# Substitutions in a nanobody against an AraC family regulator

The target, a bacterial AraC family transcriptional regulator: MEGSNTYRIREAIEQIIHHYDKPLRIEELAEVASMSVSSFHRNFKEVTAMSPLQFQKLLRLQEARRLLLSESADAADVAFRIGYERASQFSREYSRMFGSPPRADIKRLKENFHFE

The starting nanobody: EVQLVESGGGLVQPGGSLRLSCAASGFTFGISFMSWVRQAPGKGLEWVSYISDNGSYTNYADSVKGRFTISRDNSKNTLYLQMNSLRAEDTASYYCARLYPREYFFKVWGQGTLVTVSS

Structure prediction before any mutation:
């Protein structure tokens, strides 16, 4: 990886992390990285192996799992907190990423692992 | 404390194969997404691949698609990278890491294992 481009992509990553529950604004991310939009997409994928949208989805769904495990919150409430407009979309994307729906996944995790 | 220990690197000719292993301890491996990253001599870190906790979701850098396969054995707390059709440009130190986006992709926890692809 090029040193300055890697540093610039890290700045955009931090912005995505800080605002993960909000819609991505690619032009703002490219500006944060001091790149054109096309260069930003290319370099972001080169550095992370995923698009900015894929990265946000990974972050959102991993955070959702953490919240469901730790807070006893219902799945619909967690979906809205992490930025989904529809609980059904959240459940489908969660299932695609983790292999089972939110409630079944949390049940499996609690039965097979100790969380303190 | 989190410990990740990579192994399986070595010297191999172009077209050859290697299988890397990463032994994990100090965290709940079976619920963690895991990744491989590499660093070629004099270069920055490059993301290679990642895998979900149960293995159902994987992704690869374009440069390794079709040649590398990430896998895991949760009963042994071990992550693997099968590398086939190796090329000179795959020469690098390879590191495993937990994929948790808030900790950045470039945070490396192991010492790495060196892969050298050379005639």
């Amino acid at each position: 990886m090029e040193g300055s481009n890697t540093y610039r992509i890290r700045e955009a990553i931090e912005q995505i992390i800080h605002h993960y529950d909000k819609p991505l604004r690619i032009e703002e991310l490219a500006e944060v990285a001091s790149m054109s939009v096309s260069s930003f997409h290319r370099n972001f994928k080169e550095v992370t192996a995923m698009s900015p949208l894929q990265f946000q989805k990974l972050l959102r769904l991993q955070e959702a799992r953490r919240l469901l495990l730790s807070e006893s919150a219902d799945a619909a409430d967690v979906a809205f907190r992490i930025g989904y407009e529809r609980a059904s979309q959240f459940s489908r994307e969660y299932s695609r990423m983790f292999g089972s729906p939110p409630r079944a996944d949390i049940k499996r995790l609690k039965e097979n692992f100790h969380f303190e | 404390e989190v410990q990740l220990v990579e192994s399986g690197g070595g010297l191999v000719q172009p077209g050859g194969s290697l299988r890397l292993s990463c032994a994990a301890s100090g965290f709940t491996f079976g619920i963690s997404f895991m990744s491989w990253v590499r660093q070629a001599p004099g270069k920055g870190l490059e993301w290679v691949s990642y895998i979900s906790d149960n293995g159902s979701y994987t992704n690869y850098a374009d440069s390794v698609k079709g040649r590398f396969t990430i896998s895991r054995d949760n009963s042994k707390n071990t992550l693997y990278l099968q590398m086939n059709s190796l090329r000179a440009e795959d020469t690098a130190s390879y590191y495993c890491a937990r994929l948790y986006p808030r900790e950045y992709f470039f945070k490396v926890w192991g010492q790495g294992t060196l892969v050298t692809v050379s005639s």

The site is mostly helical. The target's Phe55, Leu58, Leu59, Met97 and Phe98 offer nonpolar surface, with polar Gln62 and charged Glu63, Arg65 and Arg108 nearby. Numbering is sequential along each chain and follows no antibody scheme.

All structures and effects here come from comparing computer predictions, with nothing measured. Each trial alters the reference, meaning the best design so far.

## Trial 1: Y104K

What does lysine do at position 104 in CDR3?

Prediction: binding is about the same. The binder's Tyr104 packs on target Glu14, whereas lysine only grazes it, forming no salt bridge despite the opposite charge.

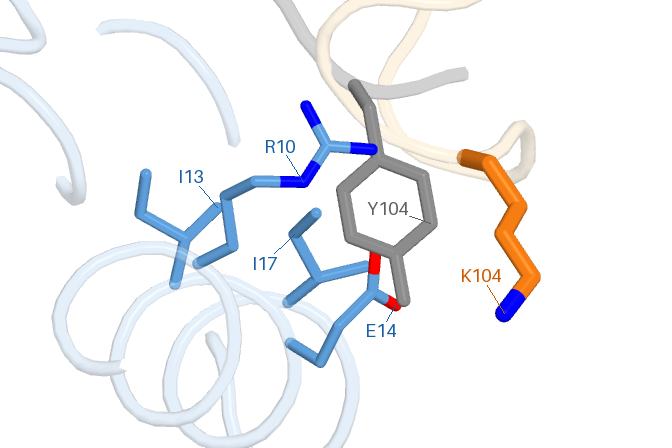
Y104K near target Glu14 and Ile17, with the old side chain gray, the new one orange and target residues blue. Throughout, dashed lines are the polar contacts of just the one model drawn; the description keeps to bonds found in a majority of the models.

## Trial 2: D53W

What if tryptophan replaces Asp53 in CDR2?

Prediction: the design binds more weakly. Aspartate forms salt bridges with target Arg65 and Arg108, which a bulky neutral ring cannot do. The variant has no reliable pose, so this explanation is an inference.

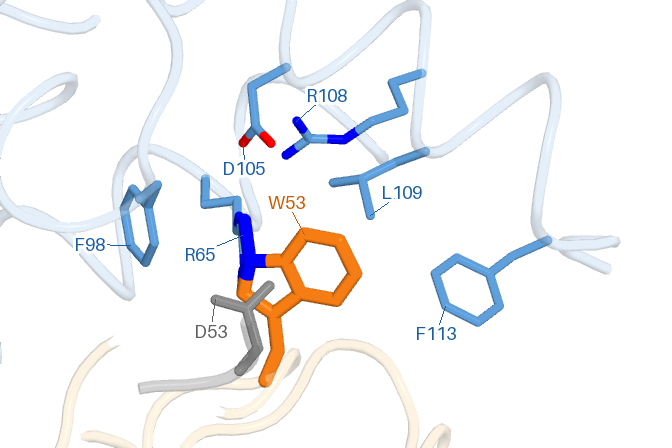
D53W with target Arg65 and Arg108.

## Trial 3: L99Y

How does tyrosine fare at position 99 in CDR3?

Prediction: binding is weaker. The binder's Leu99 packs on target Leu58, and its backbone hydrogen-bonds to target Gln62. Tyrosine may be too large here, though its placement is uncertain.

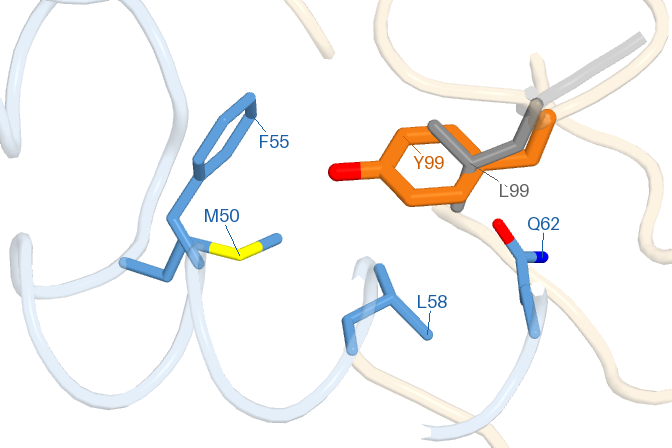
L99Y with target Leu58 and Gln62.

## Trial 4: G30I

What follows from giving Gly30 in CDR1 an isoleucine side chain?

Prediction: affinity hardly moves. Isoleucine packs on target Phe113, which glycine only brushes, and binder Tyr100 reaches target Arg66. However, binder Ile31 loses Phe113 and Asp53 loses target Arg108, so gains and losses may cancel.

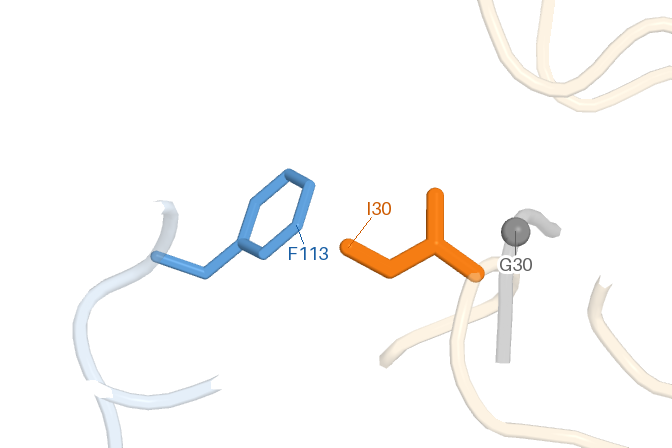
G30I beside target Phe113.

## Trial 5: P101A

What happens when Pro101 in CDR3 becomes alanine?

Prediction: the design binds much more tightly, and becomes the reference. Proline packs only on target Leu59. Alanine packs on Phe55, Leu58 and Leu59, and its backbone hydrogen-bonds to target Gln62.

Removing the proline ring frees a backbone NH and may let the loop settle closer. The binder's Tyr100 and Arg102 also gain packing on target Gln62 and Glu63, respectively, although binder Phe33 loses Gln62.

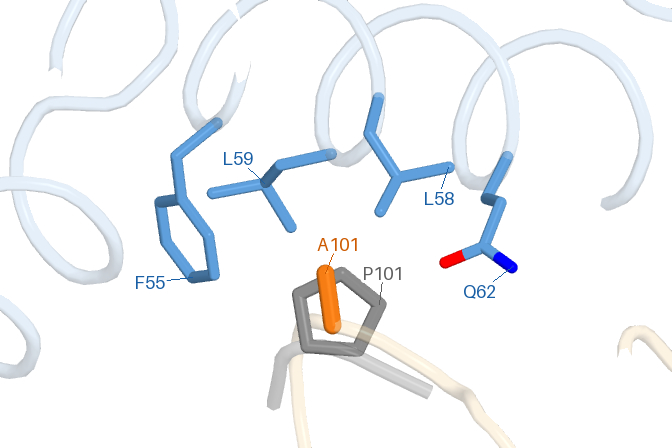
P101A with target Phe55, Leu58, Leu59 and Gln62.

## Trial 6: S52K

With Ala101 in place, what does lysine do at position 52 in CDR2?

Prediction: binding is far weaker. Serine scarcely meets target Met97, while lysine hydrogen-bonds to its backbone. Yet binder Asp53 loses its bridge to target Arg108, and Asn54 its bond to the target's Phe98 backbone. The longer side chain probably displaces its neighbors.

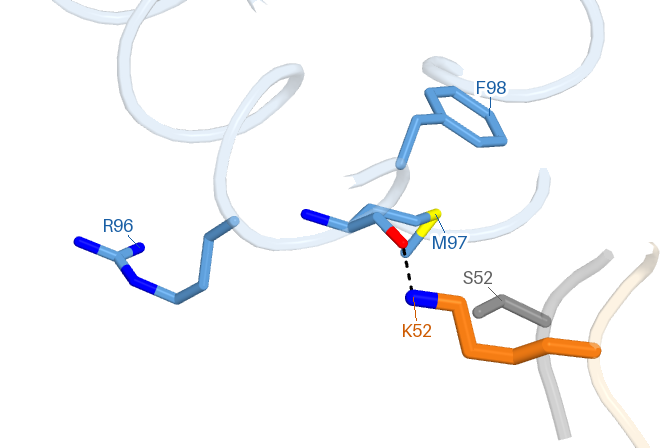
S52K with target Arg96, Met97 and Phe98.

## Trial 7: N59D

What comes of exchanging Asn59 in CDR2 for aspartate?

Prediction: the nanobody binds more weakly. In the reference, asparagine lightly touches target Ala49 and Met50, and aspartate grazes only Ala49. Elsewhere, binder Asp53, Asn54 and Asp62 lose polar links to target Arg108, Phe98 and Lys45, respectively. A charge may suit this nonpolar spot poorly.

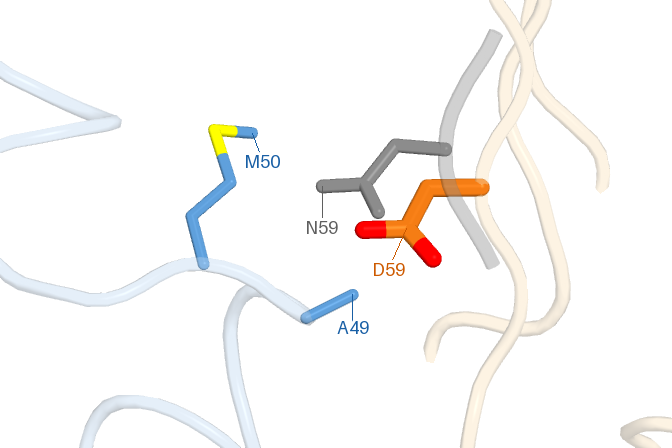
N59D near target Ala49 and Met50.

## Trial 8: S52D

How does aspartate compare with the binder's Ser52?

Prediction: it binds much more weakly, with no dependable pose. Serine's faint contact with target Met97 explains little. Since both charges fare badly, added size may be the shared problem.

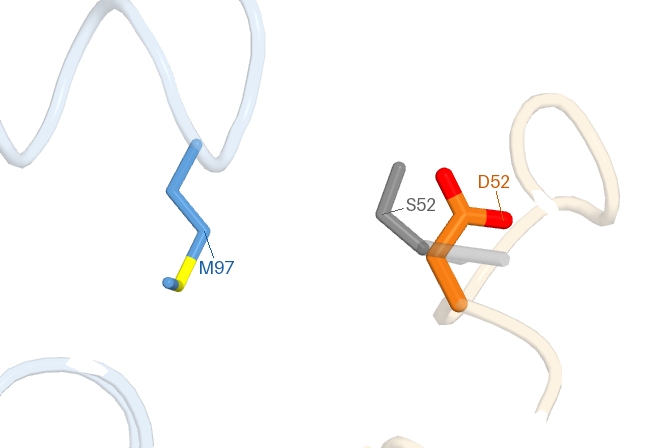
S52D beside target Met97.

## Trial 9: Y57T

What if Tyr57 in CDR2 shrinks to threonine?

Prediction: binding weakens. Tyrosine packs on target Met97, whereas threonine only skims Arg96 and Met97. The shorter side chain probably covers too little of the methionine.

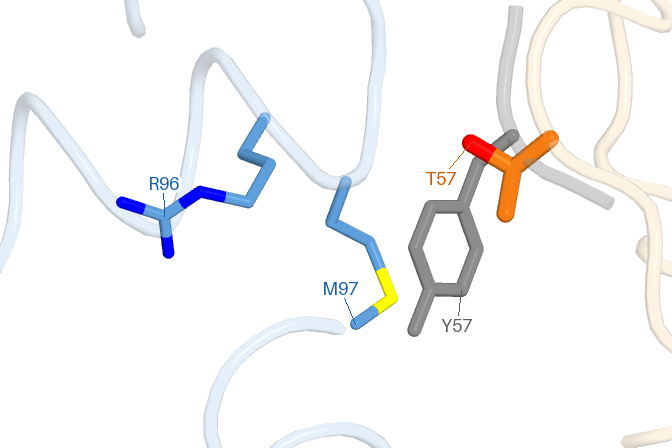
Y57T with target Arg96 and Met97.

## Trial 10: Y57W

And what if the same tyrosine grows to tryptophan?

Prediction: this design binds more tightly and takes over as the reference. Tryptophan keeps target Met97 and adds Leu58, while binder Tyr50 gains a hydrogen bond to the target's Thr48 backbone. Taken with threonine, this suggests that a broad aromatic face suits the patch.

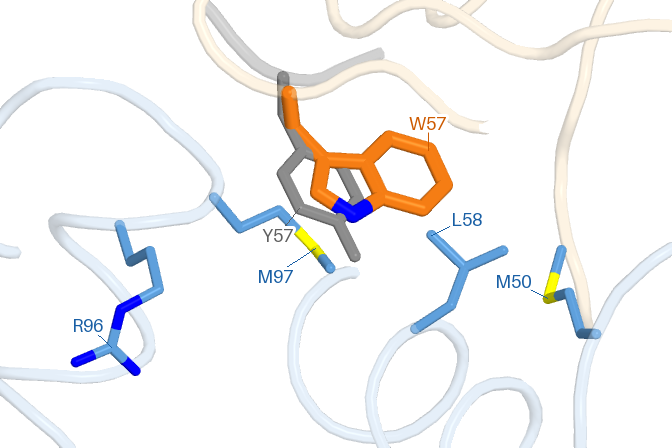
Y57W with target Met50, Leu58 and Met97.

## Trial 11: S56Q

With Ala101 and Trp57 carried forward, what does glutamine do at position 56 in CDR2?

Prediction: the result is weaker binding. Serine hydrogen-bonds to the target backbone at Met97 and Gly99. Glutamine merely brushes Gly99, and binder Asp53 loses target Arg108. Its polar group probably sits too far out to replace the hydroxyl.

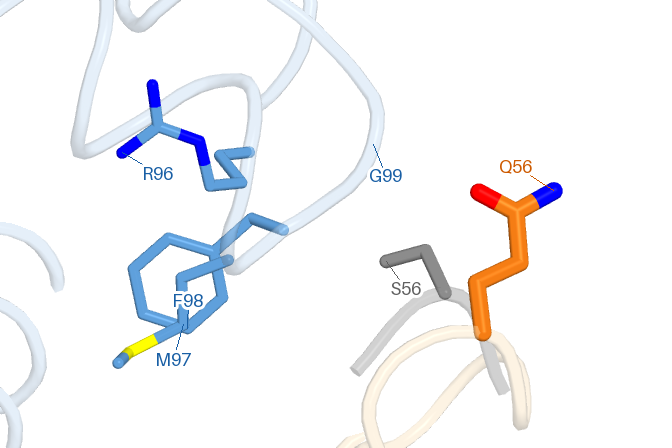
Q56 in place of serine, with target Met97, Phe98 and Gly99.

## Trial 12: Y104P

What does proline do in place of the binder's Tyr104?

Prediction: binding stays roughly level. In this reference, tyrosine packs on target Ile13, Thr48 and Phe55. Proline packs on Ile17 instead, and binder Tyr100 loses its packing on target Gln62. The aromatic ring appears dispensable.

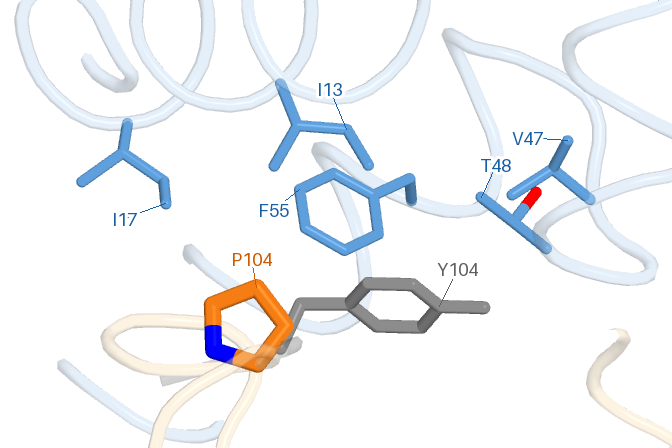
Y104P with target Ile13, Ile17, Thr48 and Phe55.

## Trial 13: L99I

How does isoleucine compare with its isomer, the binder's Leu99?

Prediction: it binds far more weakly. The backbone bond to target Gln62 survives, but packing on Leu58 goes. Binder Tyr50, Asp53 and Asn54 also lose polar links to target Thr48, Arg108 and Phe98, respectively. Isoleucine's different shape may shift how the whole nanobody sits.

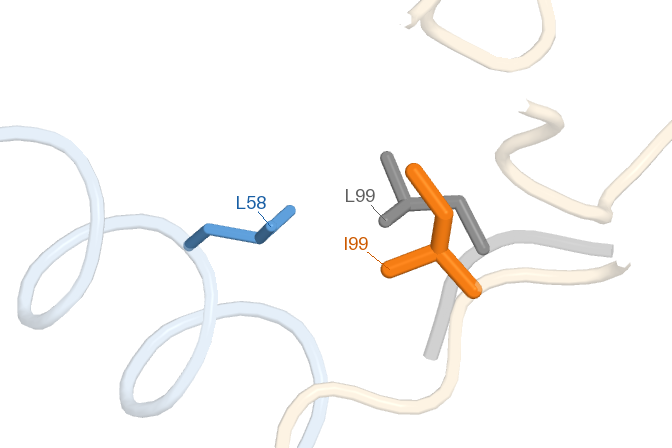
L99I beside target Leu58.

## Trial 14: S52Y

What happens with tyrosine in place of the binder's Ser52?

Prediction: affinity falls sharply. Tyrosine packs on target Met97, which serine hardly reaches, but binder Tyr50, Asp53 and Asn54 lose the same links as in trial 13. As with lysine, a new local contact seems to cost the surrounding ones.

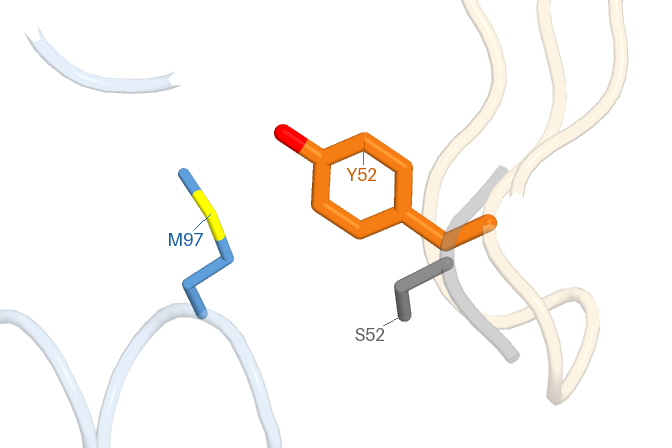
S52Y beside target Met97.

## Trial 15: F33V

What if valine replaces Phe33 in CDR1?

Prediction: the design binds much more weakly. Phenylalanine packs on target Leu58, Met97 and Phe98, while valine just grazes Phe98. Binder Ser56 also loses its bond to the target's Met97 backbone. Valine is nonpolar but probably too short to fill this space.

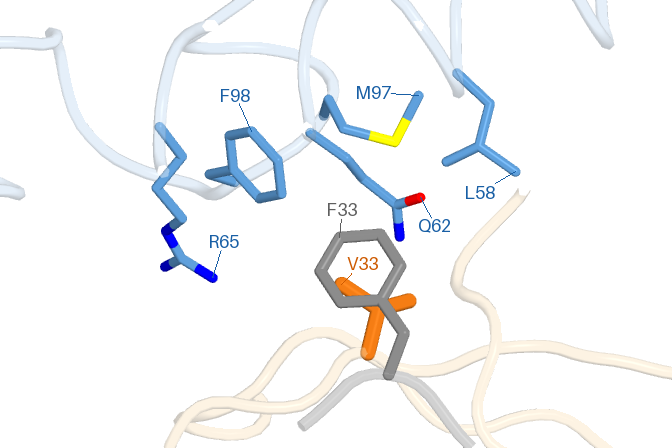
F33V with target Leu58, Met97 and Phe98.

## Trial 16: Y104S

How does serine fare in place of the binder's Tyr104?

Prediction: binding is essentially unchanged. Serine makes no lasting target contact, but binder Phe105 takes over packing on target Thr48 and Phe55, and Phe106 gains target Arg10. These neighbors may compensate for the missing ring.

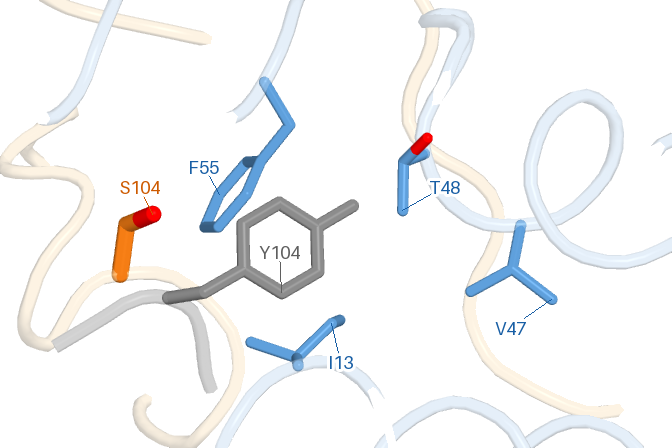
Y104S with target Ile13, Thr48 and Phe55.

## Trial 17: L99V

What does valine do in place of the binder's Leu99?

Prediction: the nanobody binds more tightly, giving a new reference. Valine keeps the backbone bond to target Gln62 and gives up packing on Leu58. Meanwhile, binder Trp57, Arg102 and Phe105 gain packing on target Met50, Leu59 and Thr48, respectively.

Isoleucine also loses Leu58 and also branches next to the backbone, so neither feature explains their opposite outcomes. Valine's smaller size may let the surfaces close together, which would also fit the tyrosine result.

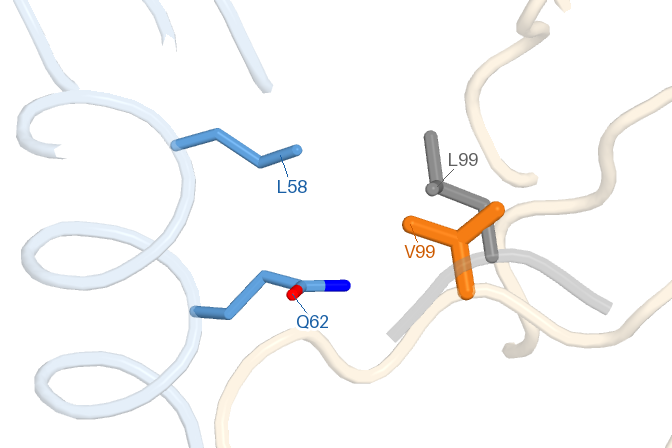
L99V with target Leu58 and Gln62.

## Trial 18: S52I

With Val99 also carried forward, what does isoleucine do at binder position 52?

Prediction: binding is much weaker, and no trustworthy pose emerges. Serine barely contacts target Met97, yet positive, negative, aromatic and aliphatic replacements all fare badly. All are larger, which points to limited room.

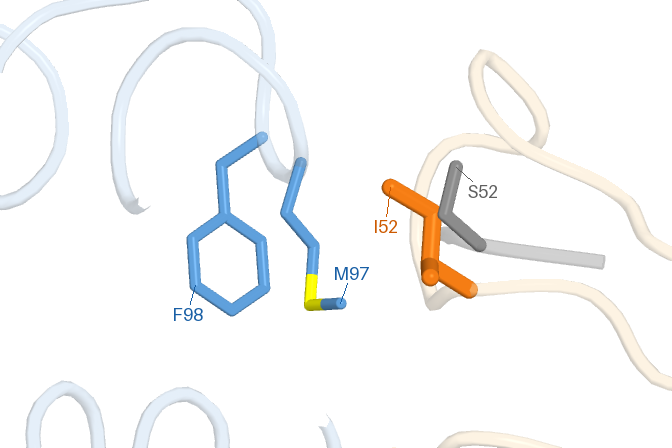
S52I with target Met97 and Phe98.

## The final design

The best design carries Y57W+L99V+P101A. It is predicted to bind far more tightly than the starting nanobody, with a confidently modelled interface.

Its sequence: EVQLVESGGGLVQPGGSLRLSCAASGFTFGISFMSWVRQAPGKGLEWVSYISDNGSWTNYADSVKGRFTISRDNSKNTLYLQMNSLRAEDTASYYCARVYAREYFFKVWGQGTLVTVSS

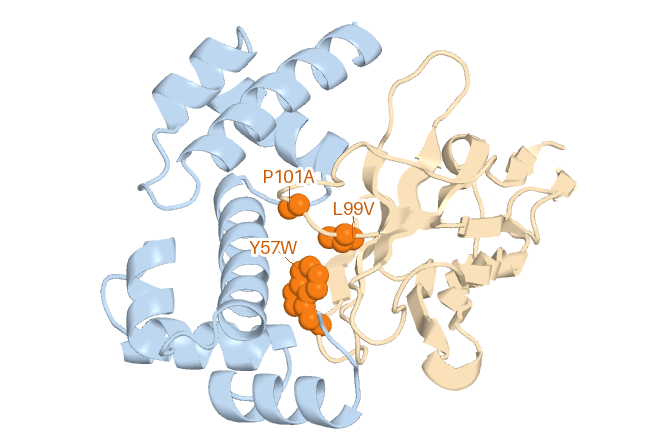
The final complex, with the target pale blue, the binder pale orange and the substituted side chains as orange spheres.

## What this target wants from a binder

The predictions favor large aromatics at binder positions 33 and 57: phenylalanine against target Leu58, Met97 and Phe98, and tryptophan against Met50 and Met97. In CDR3 they favor small nonpolar residues, Val99 and Ala101, whose backbones hydrogen-bond to target Gln62.

They also favor keeping the binder's short polar residues in CDR2: Ser52 where room seems scarce, Asp53 facing target Arg65 and Arg108, and Ser56 and Asn59 near the target backbone. Binder Arg102 pairs with target Glu63, and Phe105 packs on target Ile13, Thr48 and Phe55, though neither is varied here. Binder position 104 tolerates all three replacements tried.

The models argue against enlarging binder positions 52 or 56, shrinking 33 or 57, or removing the charge at 53 in favor of bulk. They also disfavor aspartate at 59, isoleucine or tyrosine at 99, and proline at 101.